# A nanobody against a Mov34/MPN/PAD-1 family protein

A glutamate on one of the target's strands lay where the nanobody's binding loops met, with an asparagine, a tyrosine and an arginine gathered around it. The target was a Mov34/MPN/PAD-1 family protein from Micrococcales. Every structure and every effect on binding described here was computed, not measured.

Target sequence: MRVATINADAWTELTQAASRALPRETGGLLLGYYIETEPHIVQCVEVPDPTATSVRYRRDATIAAATLRQTRALGPENTTGYIGEWHSHPGPNGPSETDSLALRQLAKAGAHDVLLVVVARTATDWISHAREANPDGNLQRLVLEVASSRKDNPHEFTN

Starting nanobody: QLQLVESGGGLVQPGGSLRLSCEASGFTSDLYNNGWYRQAPGKQRELVAYILYNGSADYADSVKGRFTISRDNAKNTVYLQMNSLRPEDTAIYYCAKRDVDYRLTVITYWGKGTPVTVSS

Predicted complex (target, then binder):
């Protein structure tokens, strides 16, 4: 088990996209970078699947590639890149066996580590289930930290 | 002068229990995530238990159900309760404290470690 981070604004955009799609699944791309072995998610980009259901999301490879190129072209820095994918579950369950197999296949095909973040709906909140696959097919659980700014909370959440 | 000091390690028989403590000093806020890592000789350091700022905890599969992470903010102390200890739990245990700011590089503070030996 290892730690990964996601920027607070990226987490907000991700959960807002997931909320708008309810009761259907949605998903997209994760952009960020590694410091040593630790992944840092800076941006989440939605790649809608018009055929998604409450139990299935399929990322179109052509649309995803175009979205990735457009997203990177708009950024002023070239320090972030594709590091993985995300999708939502309308219920609280984490990645399925099918999700885990697909993640391992992505890492093998790309010959690099790939992240999966599943955002799952509880009665009140979105929770995350994060995984990383390497090209050898090893899967590892990640604890996903949502980064927060102390400057935005001068009295530690009292507003 | 931010500091983390682990204590509570030692020699214990298989099936025994230990409680590790990590006392923090010089930190001015409760807005940190905390973890316990371990490193056995010849192995990589691994995360065994993690507690988020909001109190959510997670565990490595190898320790789930046996170890419990907890935090006492009034004492600036994080605990690892280790039950049903096995020889493979033998390692140096390190506490970590992470200041996560979405606009800054994540900074991890480490203790010096406390050794745990599980042996007959």
């Amino acid at each position: 088990m290892r730690v990964a981070t996601i920027n607070a604004d990226a987490w907000t955009e991700l959960t807002q996209a997931a909320s708008r799609a309810l009761p259907r699944e949605t998903g997209g791309l994760l952009l960020g970078y590694y410091i040593e072995t630790e992944p840092h998610i800076v941006q989440c980009v939605e790649v809608p699947d018009p055929t998604a259901t409450s139990v299935r999301y399929r990322r179109d490879a052509t649309i995803a590639a175009a979205t990735l190129r457009q997203t990177r072209a708009l950024g002023p820095e070239n320090t972030t890149g594709y590091i993985g994918e995300w999708h939502s579950h309308p219920g609280p369950n984490g990645p399925s066996e099918t999700d885990s197999l697909a993640l391992r296949q992505l890492a093998k095909a790309g010959a690099h580590d790939v992240l999966l973040v599943v955002v799952a709906r509880t009665a009140t909140d979105w929770i995350s289930h994060a995984r990383e696959a390497n090209p050898d097919g090893n899967l590892q659980r990640l604890v996903l930290e949502v980064a927060s700014s102390r400057k935005d909370n001068p009295h530690e959440f009292t507003n | 002068q931010l500091q983390l000091v682990e204590s509570g390690g030692g020699l214990v028989q298989p099936g025994g229990s230990l409680r590790l403590s990590c006392e923090a000093s010089g930190f001015t806020s409760d807005l940190y995530n905390n973890g316990w890592y371990r490193q056995a000789p010849g192995k990589q350091r691994e995360l065994v238990a993690y507690i988020l700022y909001n109190g959510s905890a997670d565990y490595a599969d190898s320790v789930k159900g046996r170890f419990t992470i907890s935090r006492d903010n009034a004492k600036n102390t994080v605990y690892l309760q280790m039950n049903s200890l096995r020889p493979e739990d033998t390692a140096i245990y390190y506490c970590a404290k992470r200041d996560v700011d979405y606009r800054l590089t994540v900074i991890t503070y480490w203790g010096k470690g406390t050794p745990v030996t599980v042996s007959s």

Numbering runs sequentially along each chain and follows no antibody scheme. The glutamate, target E145, formed hydrogen bonds with binder N33 in CDR1 and Y50 in CDR2, and a salt bridge with R98 in CDR3. To one side, binder D58 and D61 paired with target R141. To the other, CDR3 ran along the target loop from A147 to R150. Each variant was made from, and compared with, the working design, meaning the best design up to that point.

## CDR3 and the acidic patch

With the edit R98→N, predicted affinity was far lower than for the starting design. Binder R98 had formed salt bridges with target E38 and E145, whereas the variant could not be placed confidently on the target. Asparagine is short and neutral, so it probably lacked both the reach and the charge for this acidic pair. R98 stayed.

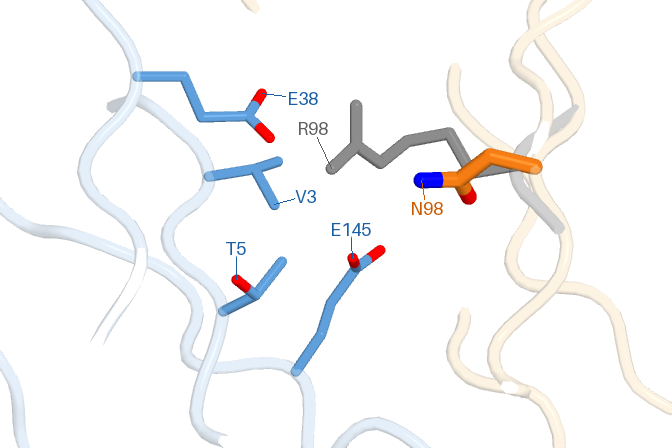
R98→N laid onto the earlier pose, with the old side chain in gray, the new one in orange, and target V3, T5, E38 and E145 in blue. The close-ups each come from a single predicted structure, whose polar contacts are dashed; only those that persist from model to model count as bonds in the text.

Together, D99→Y, T105→A and V106→Y were predicted to improve binding greatly, and this variant became the working design. Binder position 99 traded a salt bridge with target R150 for packing and a hydrogen bond with S148. Binder Y106 rested against target H40, which valine had only grazed, while position 105 made no lasting contact before or after. The pose also shifted: binder Y32 gained target H155 and V100 gained T5, while Y53 left F157 and D101 left S149. No single edit could be credited.

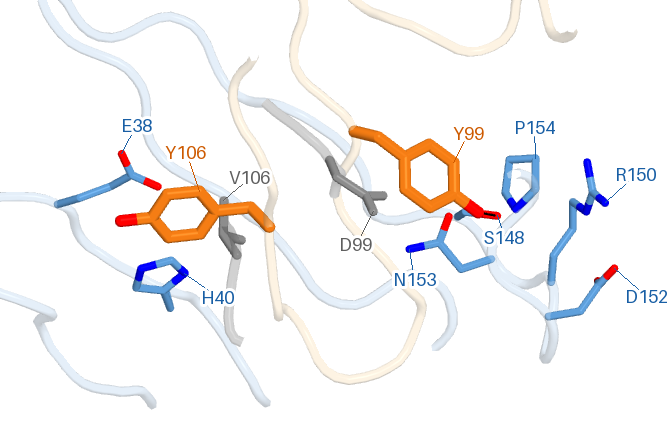
D99→Y and V106→Y, with target residues including E38, H40, S148 and R150.

The reversal Y106→V scored above the working design and was carried forward. Valine merely brushed target T5, E38 and H40, giving up the tyrosine's packing on H40. Elsewhere, binder L31 gained packing on target R150, R98 on V3 and V100 on E145, although Y32 lost its hydrogen bond to H155 and R98 its packing on E145. The smaller residue may have let CDR3 settle more comfortably. The previous gain thus appeared to come from the edits at 99 and 105, singly or together.

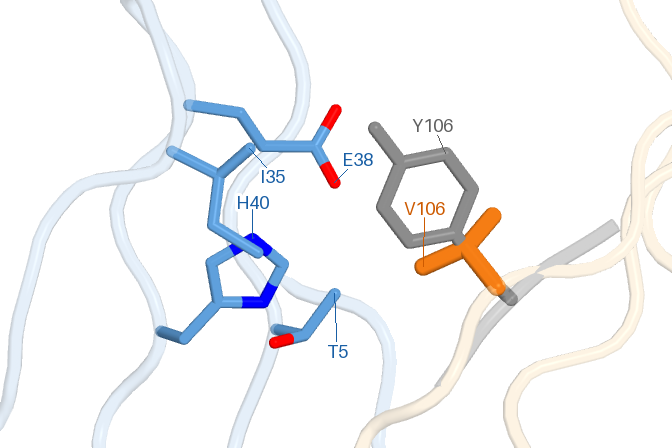
Y106→V beside target T5, I35, E38 and H40.

A variant combining Y32→G, R98→K and D101→T was predicted to bind far worse. In the working design, binder Y32 hydrogen-bonded to target E156, R98 bridged the glutamates, and D101 scarcely reached A147 and S148. No reliable pose emerged after the edits. Lysine keeps the charge but lacks arginine's broad hydrogen-bonding group, and glycine removes a side chain altogether, so either could have contributed.

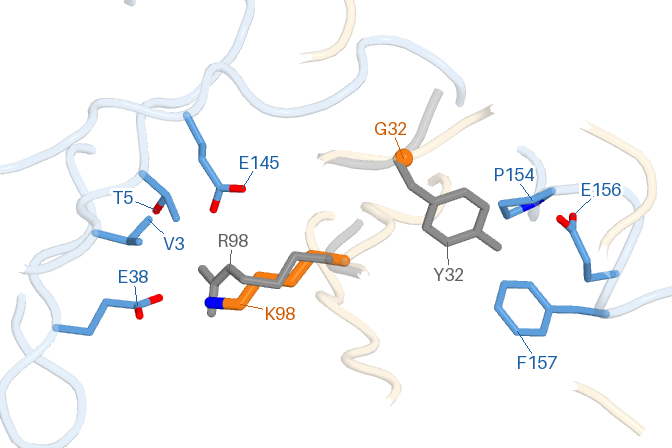
R98→K and Y32→G laid onto the earlier pose, near target E38, E145, E156 and F157.

## The CDR3 tip and the helix beside CDR1

The edits Y59→F, Y102→K and L104→F lowered predicted affinity sharply. Binder position 59 lost its backbone hydrogen bond to target R141. Binder K102 kept the backbone pairing with target S148 and added one with R150, but lost the ring's packing on R150. Binder F104 retained leucine's contacts with target I6, N7, H40 and V42 and also reached T5 and A147. Elsewhere, contacts formed with target H155, while binder L31 left R150 and V100 left E145. The new contacts evidently did not compensate, and the variant was set aside.

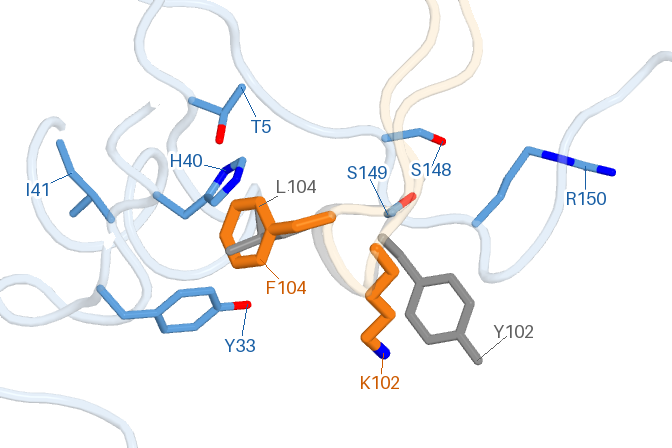
L104→F and Y102→K, with target residues including T5, H40, S148 and R150.

With S29→H, R98→Y and Y109→I, the nanobody scored far below the working design and had no dependable pose. Binder S29 had only skimmed target E156, whereas Y109 had lain against F157 in the helix. Losing the salt bridges of binder R98 was a likely cause, though this variant did not isolate it.

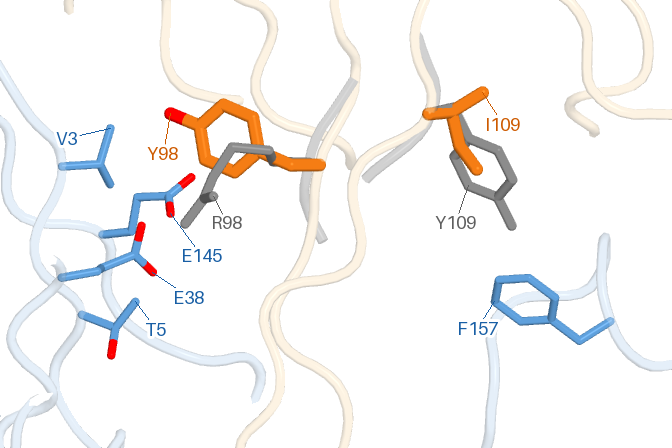
R98→Y and Y109→I laid onto the earlier pose, near target E38, E145 and F157.

Combining Y32→E, L104→G and Y109→V was predicted to impair binding severely. The placement became uncertain, leaving only the old contacts as a guide. Glycine removed the leucine that had nestled among target I6, N7, H40 and V42, and valine offered target F157 less surface than tyrosine had. A glutamate at binder position 32 might also have repelled target E156.

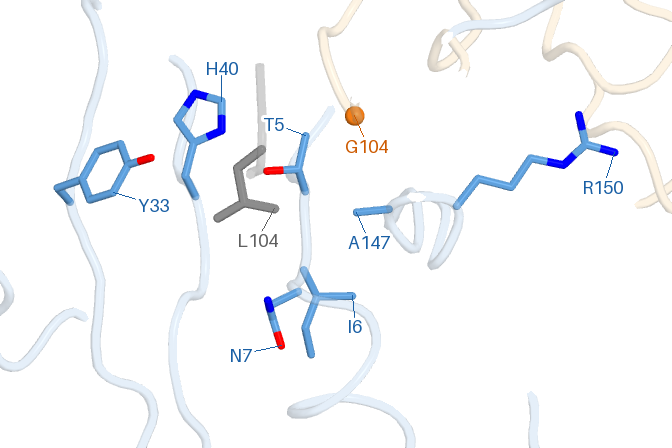
L104→G laid onto the earlier pose, near target T5, I6, N7 and H40.

Predicted affinity was lower for Y32→H, Y99→Q and Y102→H, so these edits were not kept. Binder H32 preserved the hydrogen bond to target E156, and Q99 turned to E156 too, abandoning S148 and P154. Binder H102 held the backbone pairing with target S148 and added hydrogen bonds to N7 and R150, but no longer packed on S149. Binder L52 gained packing while L31 and V100 lost some. The smaller, more polar residues may have covered the target loop less well than the tyrosines.

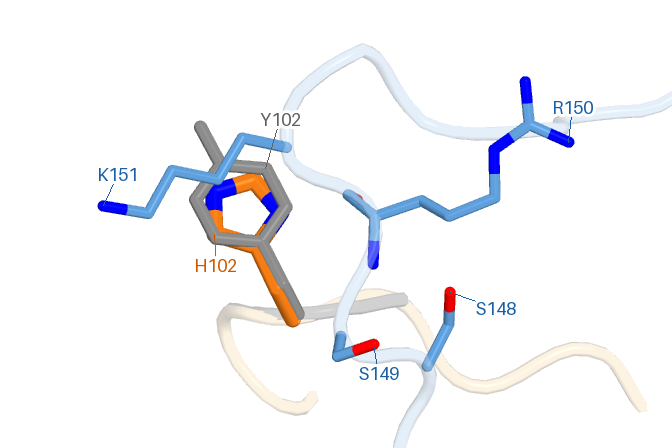
Y102→H beside target S148, S149, R150 and K151.

The variant carrying Y59→V, R98→E and Y99→W was predicted to bind far worse. The replaced residues had held target R141, the acidic patch and the loop around S148, respectively, and no convincing pose remained. A negative charge facing target E38 and E145 was the most obvious chemical conflict, although the other edits may have added to it.

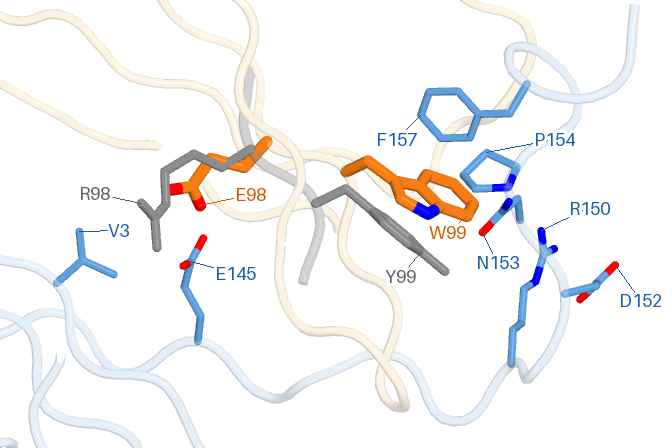
Y99→W and R98→E laid onto the earlier pose, near target V3, E145, R150 and P154.

S29→F, Y32→F and R103→S together scored far below the working design, and the complex could not be modelled with confidence. Binder S29 and R103 had made only glancing contact with target E156 and Y33, respectively. Phenylalanine at 32 lacked the hydroxyl that probably bonded to target E156, and a ring at 29 may have crowded the same helix.

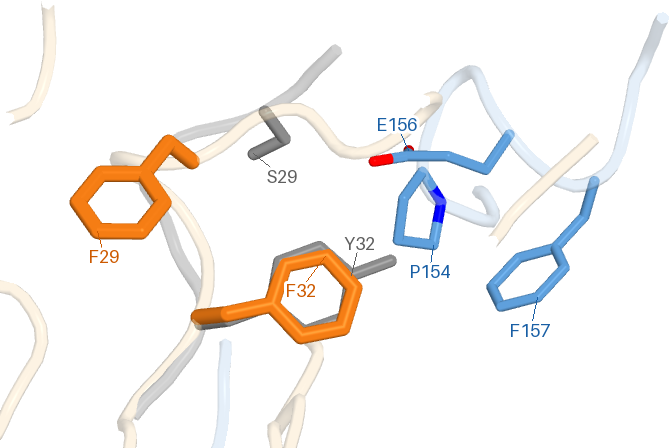
Y32→F and S29→F laid onto the earlier pose, near target P154, E156 and F157.

## CDR2 and the target's strands

A57→T left predicted affinity essentially unchanged. Neither alanine nor threonine made a persistent contact with the target, which probably explained the tolerance. The working design kept A57.

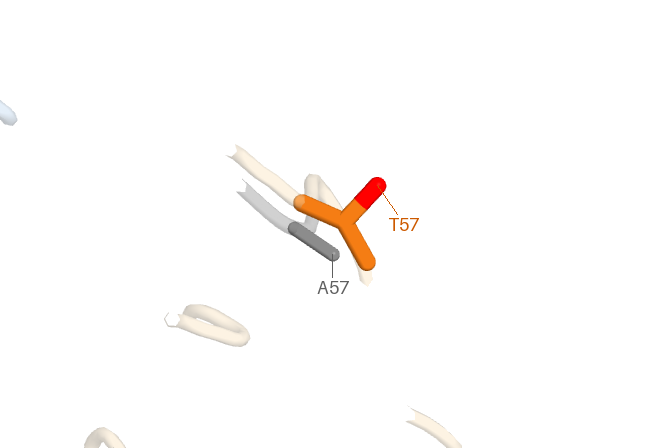
A57→T, with no target residue close enough to be drawn.

The edits N33→H, D58→F and Y59→F were predicted to impair binding greatly. Binder N33 had hydrogen-bonded to target E145, D58 had paired with R141 while packing on M1 and V143, and Y59 had made a backbone hydrogen bond to R141. The pose moved, and none of the replacements held a steady contact. Binder L31, R98 and Y99 also lost contacts, suggesting that disturbing this polar flank unsettled the wider interface.

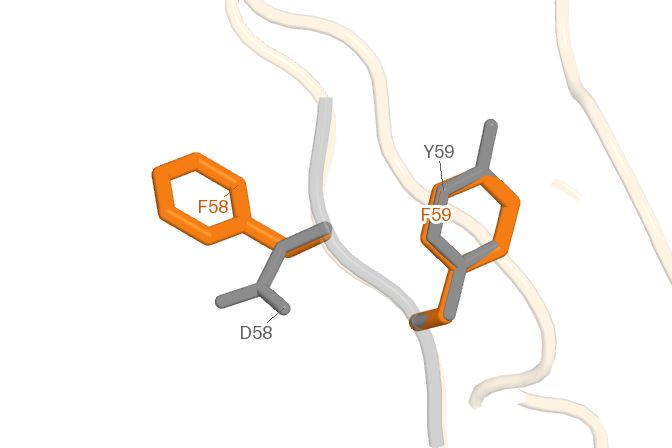
D58→F and Y59→F, with the old binder laid onto the new pose and no target residue close enough to be drawn.

For S29→F, N33→S and L104→G, predicted affinity was far lower, and no trustworthy pose was found. Serine may have been too short to replace asparagine at target E145, while glycine gave up the leucine's packing around target I6 and V42. S29→F and L104→G had each appeared in another poorly scoring variant, but never alone.

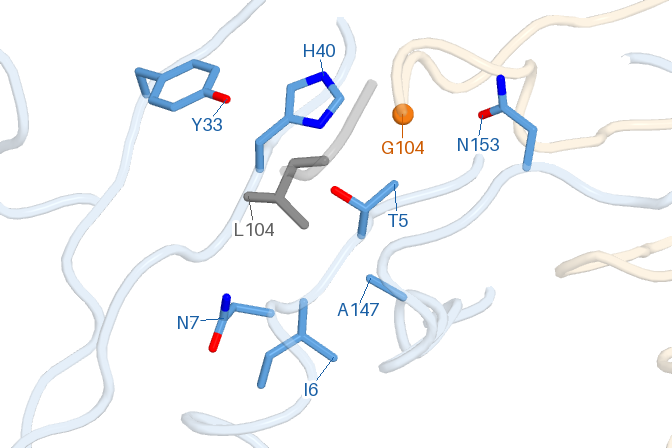
L104→G laid onto the earlier pose, near target I6, N7, Y33 and H40.

A variant with Y59→R, R98→Y and Y99→R scored far below the working design, and its placement was unresolved. Arginines elsewhere did not make up for losing the one facing target E38 and E145, which suggested that the location of the charge mattered. They may also have met repulsion from target R141 and R150.

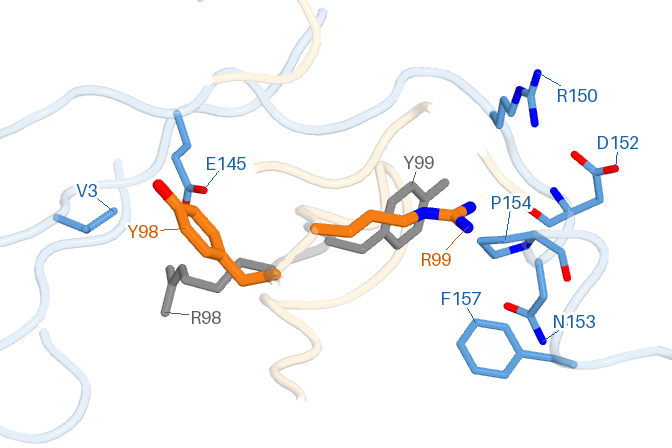
Y99→R and R98→Y laid onto the earlier pose, near target V3, E145, R150 and P154.

## From the acidic patch to the target loop

On its own, R98→Y was predicted to bind far worse. The arginine had packed on target V3 and paired with E38 and E145, and with tyrosine no clear pose formed. This edit alone was therefore enough to cause a loss like those in the combinations containing it. Bulk and a hydroxyl apparently could not replace arginine's charged group.

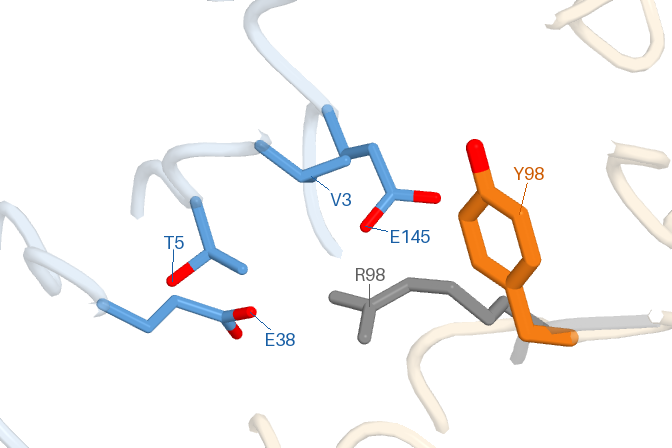
R98→Y laid onto the earlier pose, near target V3, T5, E38 and E145.

V100→Y brought a large drop in predicted affinity. Binder V100 had fitted among target T5, E145 and A147 while pairing backbone to backbone with S148. The variant's pose was unreliable, but a plausible reading was that tyrosine overfilled this space and disrupted the pairing.

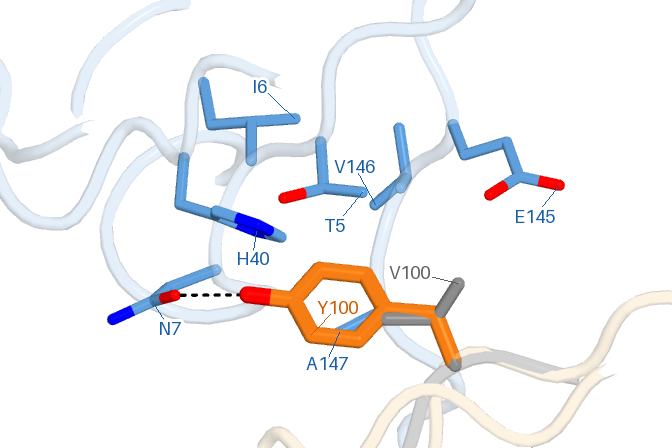
V100→Y, with target residues including T5, H40, E145 and A147.

The edit Y99→M scored below the working design. Tyrosine had hydrogen-bonded to target S148 and packed on S148 and P154, whereas methionine found no stable partner. Binder L31 also lost target R150, and L104 lost H40. A rigid ring with a hydroxyl seemed to suit this loop better than a flexible chain, and Y99 stayed.

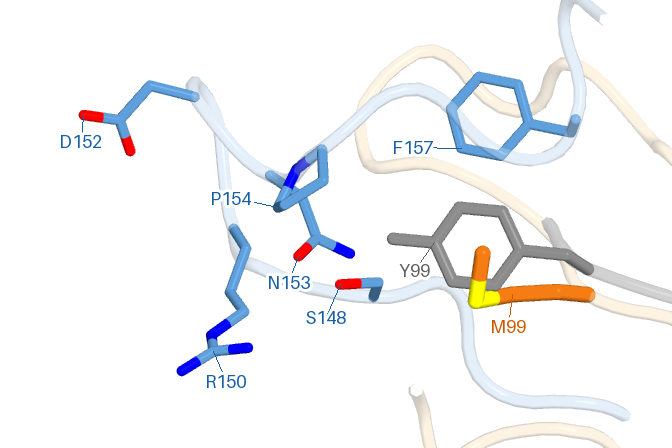
Y99→M, with target residues including S148, R150 and P154.

With L31→W, the nanobody scored about level with the working design, and the edit was not adopted. Tryptophan kept leucine's packing on target R150 and extended it to P154. The contacts did not explain why the added surface brought no gain.

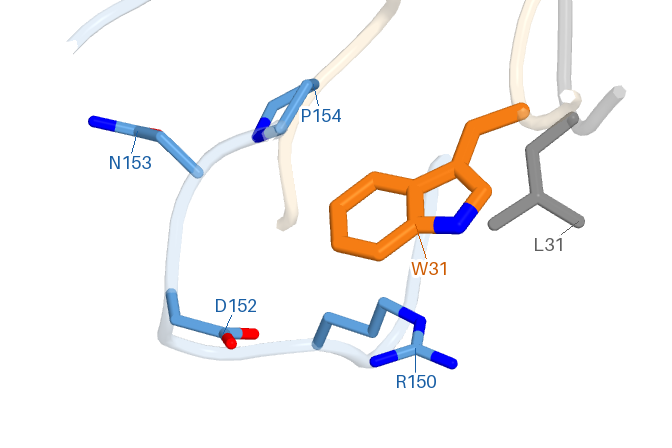
L31→W beside target R150, D152, N153 and P154.

## The whole interface

The best design overall carried D99→Y and T105→A, with valine restored at 106. It was predicted to bind far better than the start, and its interface was modelled with confidence.

Final nanobody: QLQLVESGGGLVQPGGSLRLSCEASGFTSDLYNNGWYRQAPGKQRELVAYILYNGSADYADSVKGRFTISRDNAKNTVYLQMNSLRPEDTAIYYCAKRYVDYRLAVITYWGKGTPVTVSS

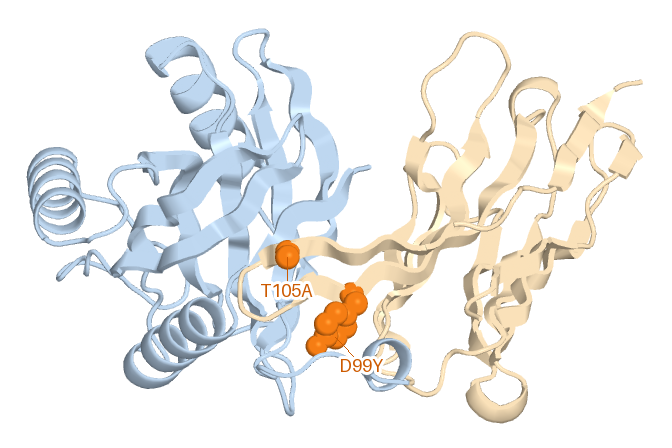
The final complex, with the target in pale blue, the binder in pale orange, and the side chains that differ from the start as orange spheres.

The predictions most clearly favored arginine at binder position 98, facing target E38 and E145, and a compact hydrophobic residue such as valine at 100, where the backbone paired with target S148. They also preferred tyrosine at 99, against target S148 and P154. Single edits supported each of these preferences, while positions 31 and 57 tolerated the replacements tried.

Less direct evidence, from contacts and combined edits, favored keeping the polar partners: binder N33 and Y50 for target E145, binder D58, Y59 and D61 for target R141, and binder Y32 for target E156. It likewise supported packing by binder Y102 along the target loop, L104 beside target I6 and V42, and Y109 on target F157.

Above all, the predictions favored avoiding a neutral or acidic residue at 98, a large ring at 100 and, less strongly, a flexible chain at 99 or tyrosine in place of valine at 106.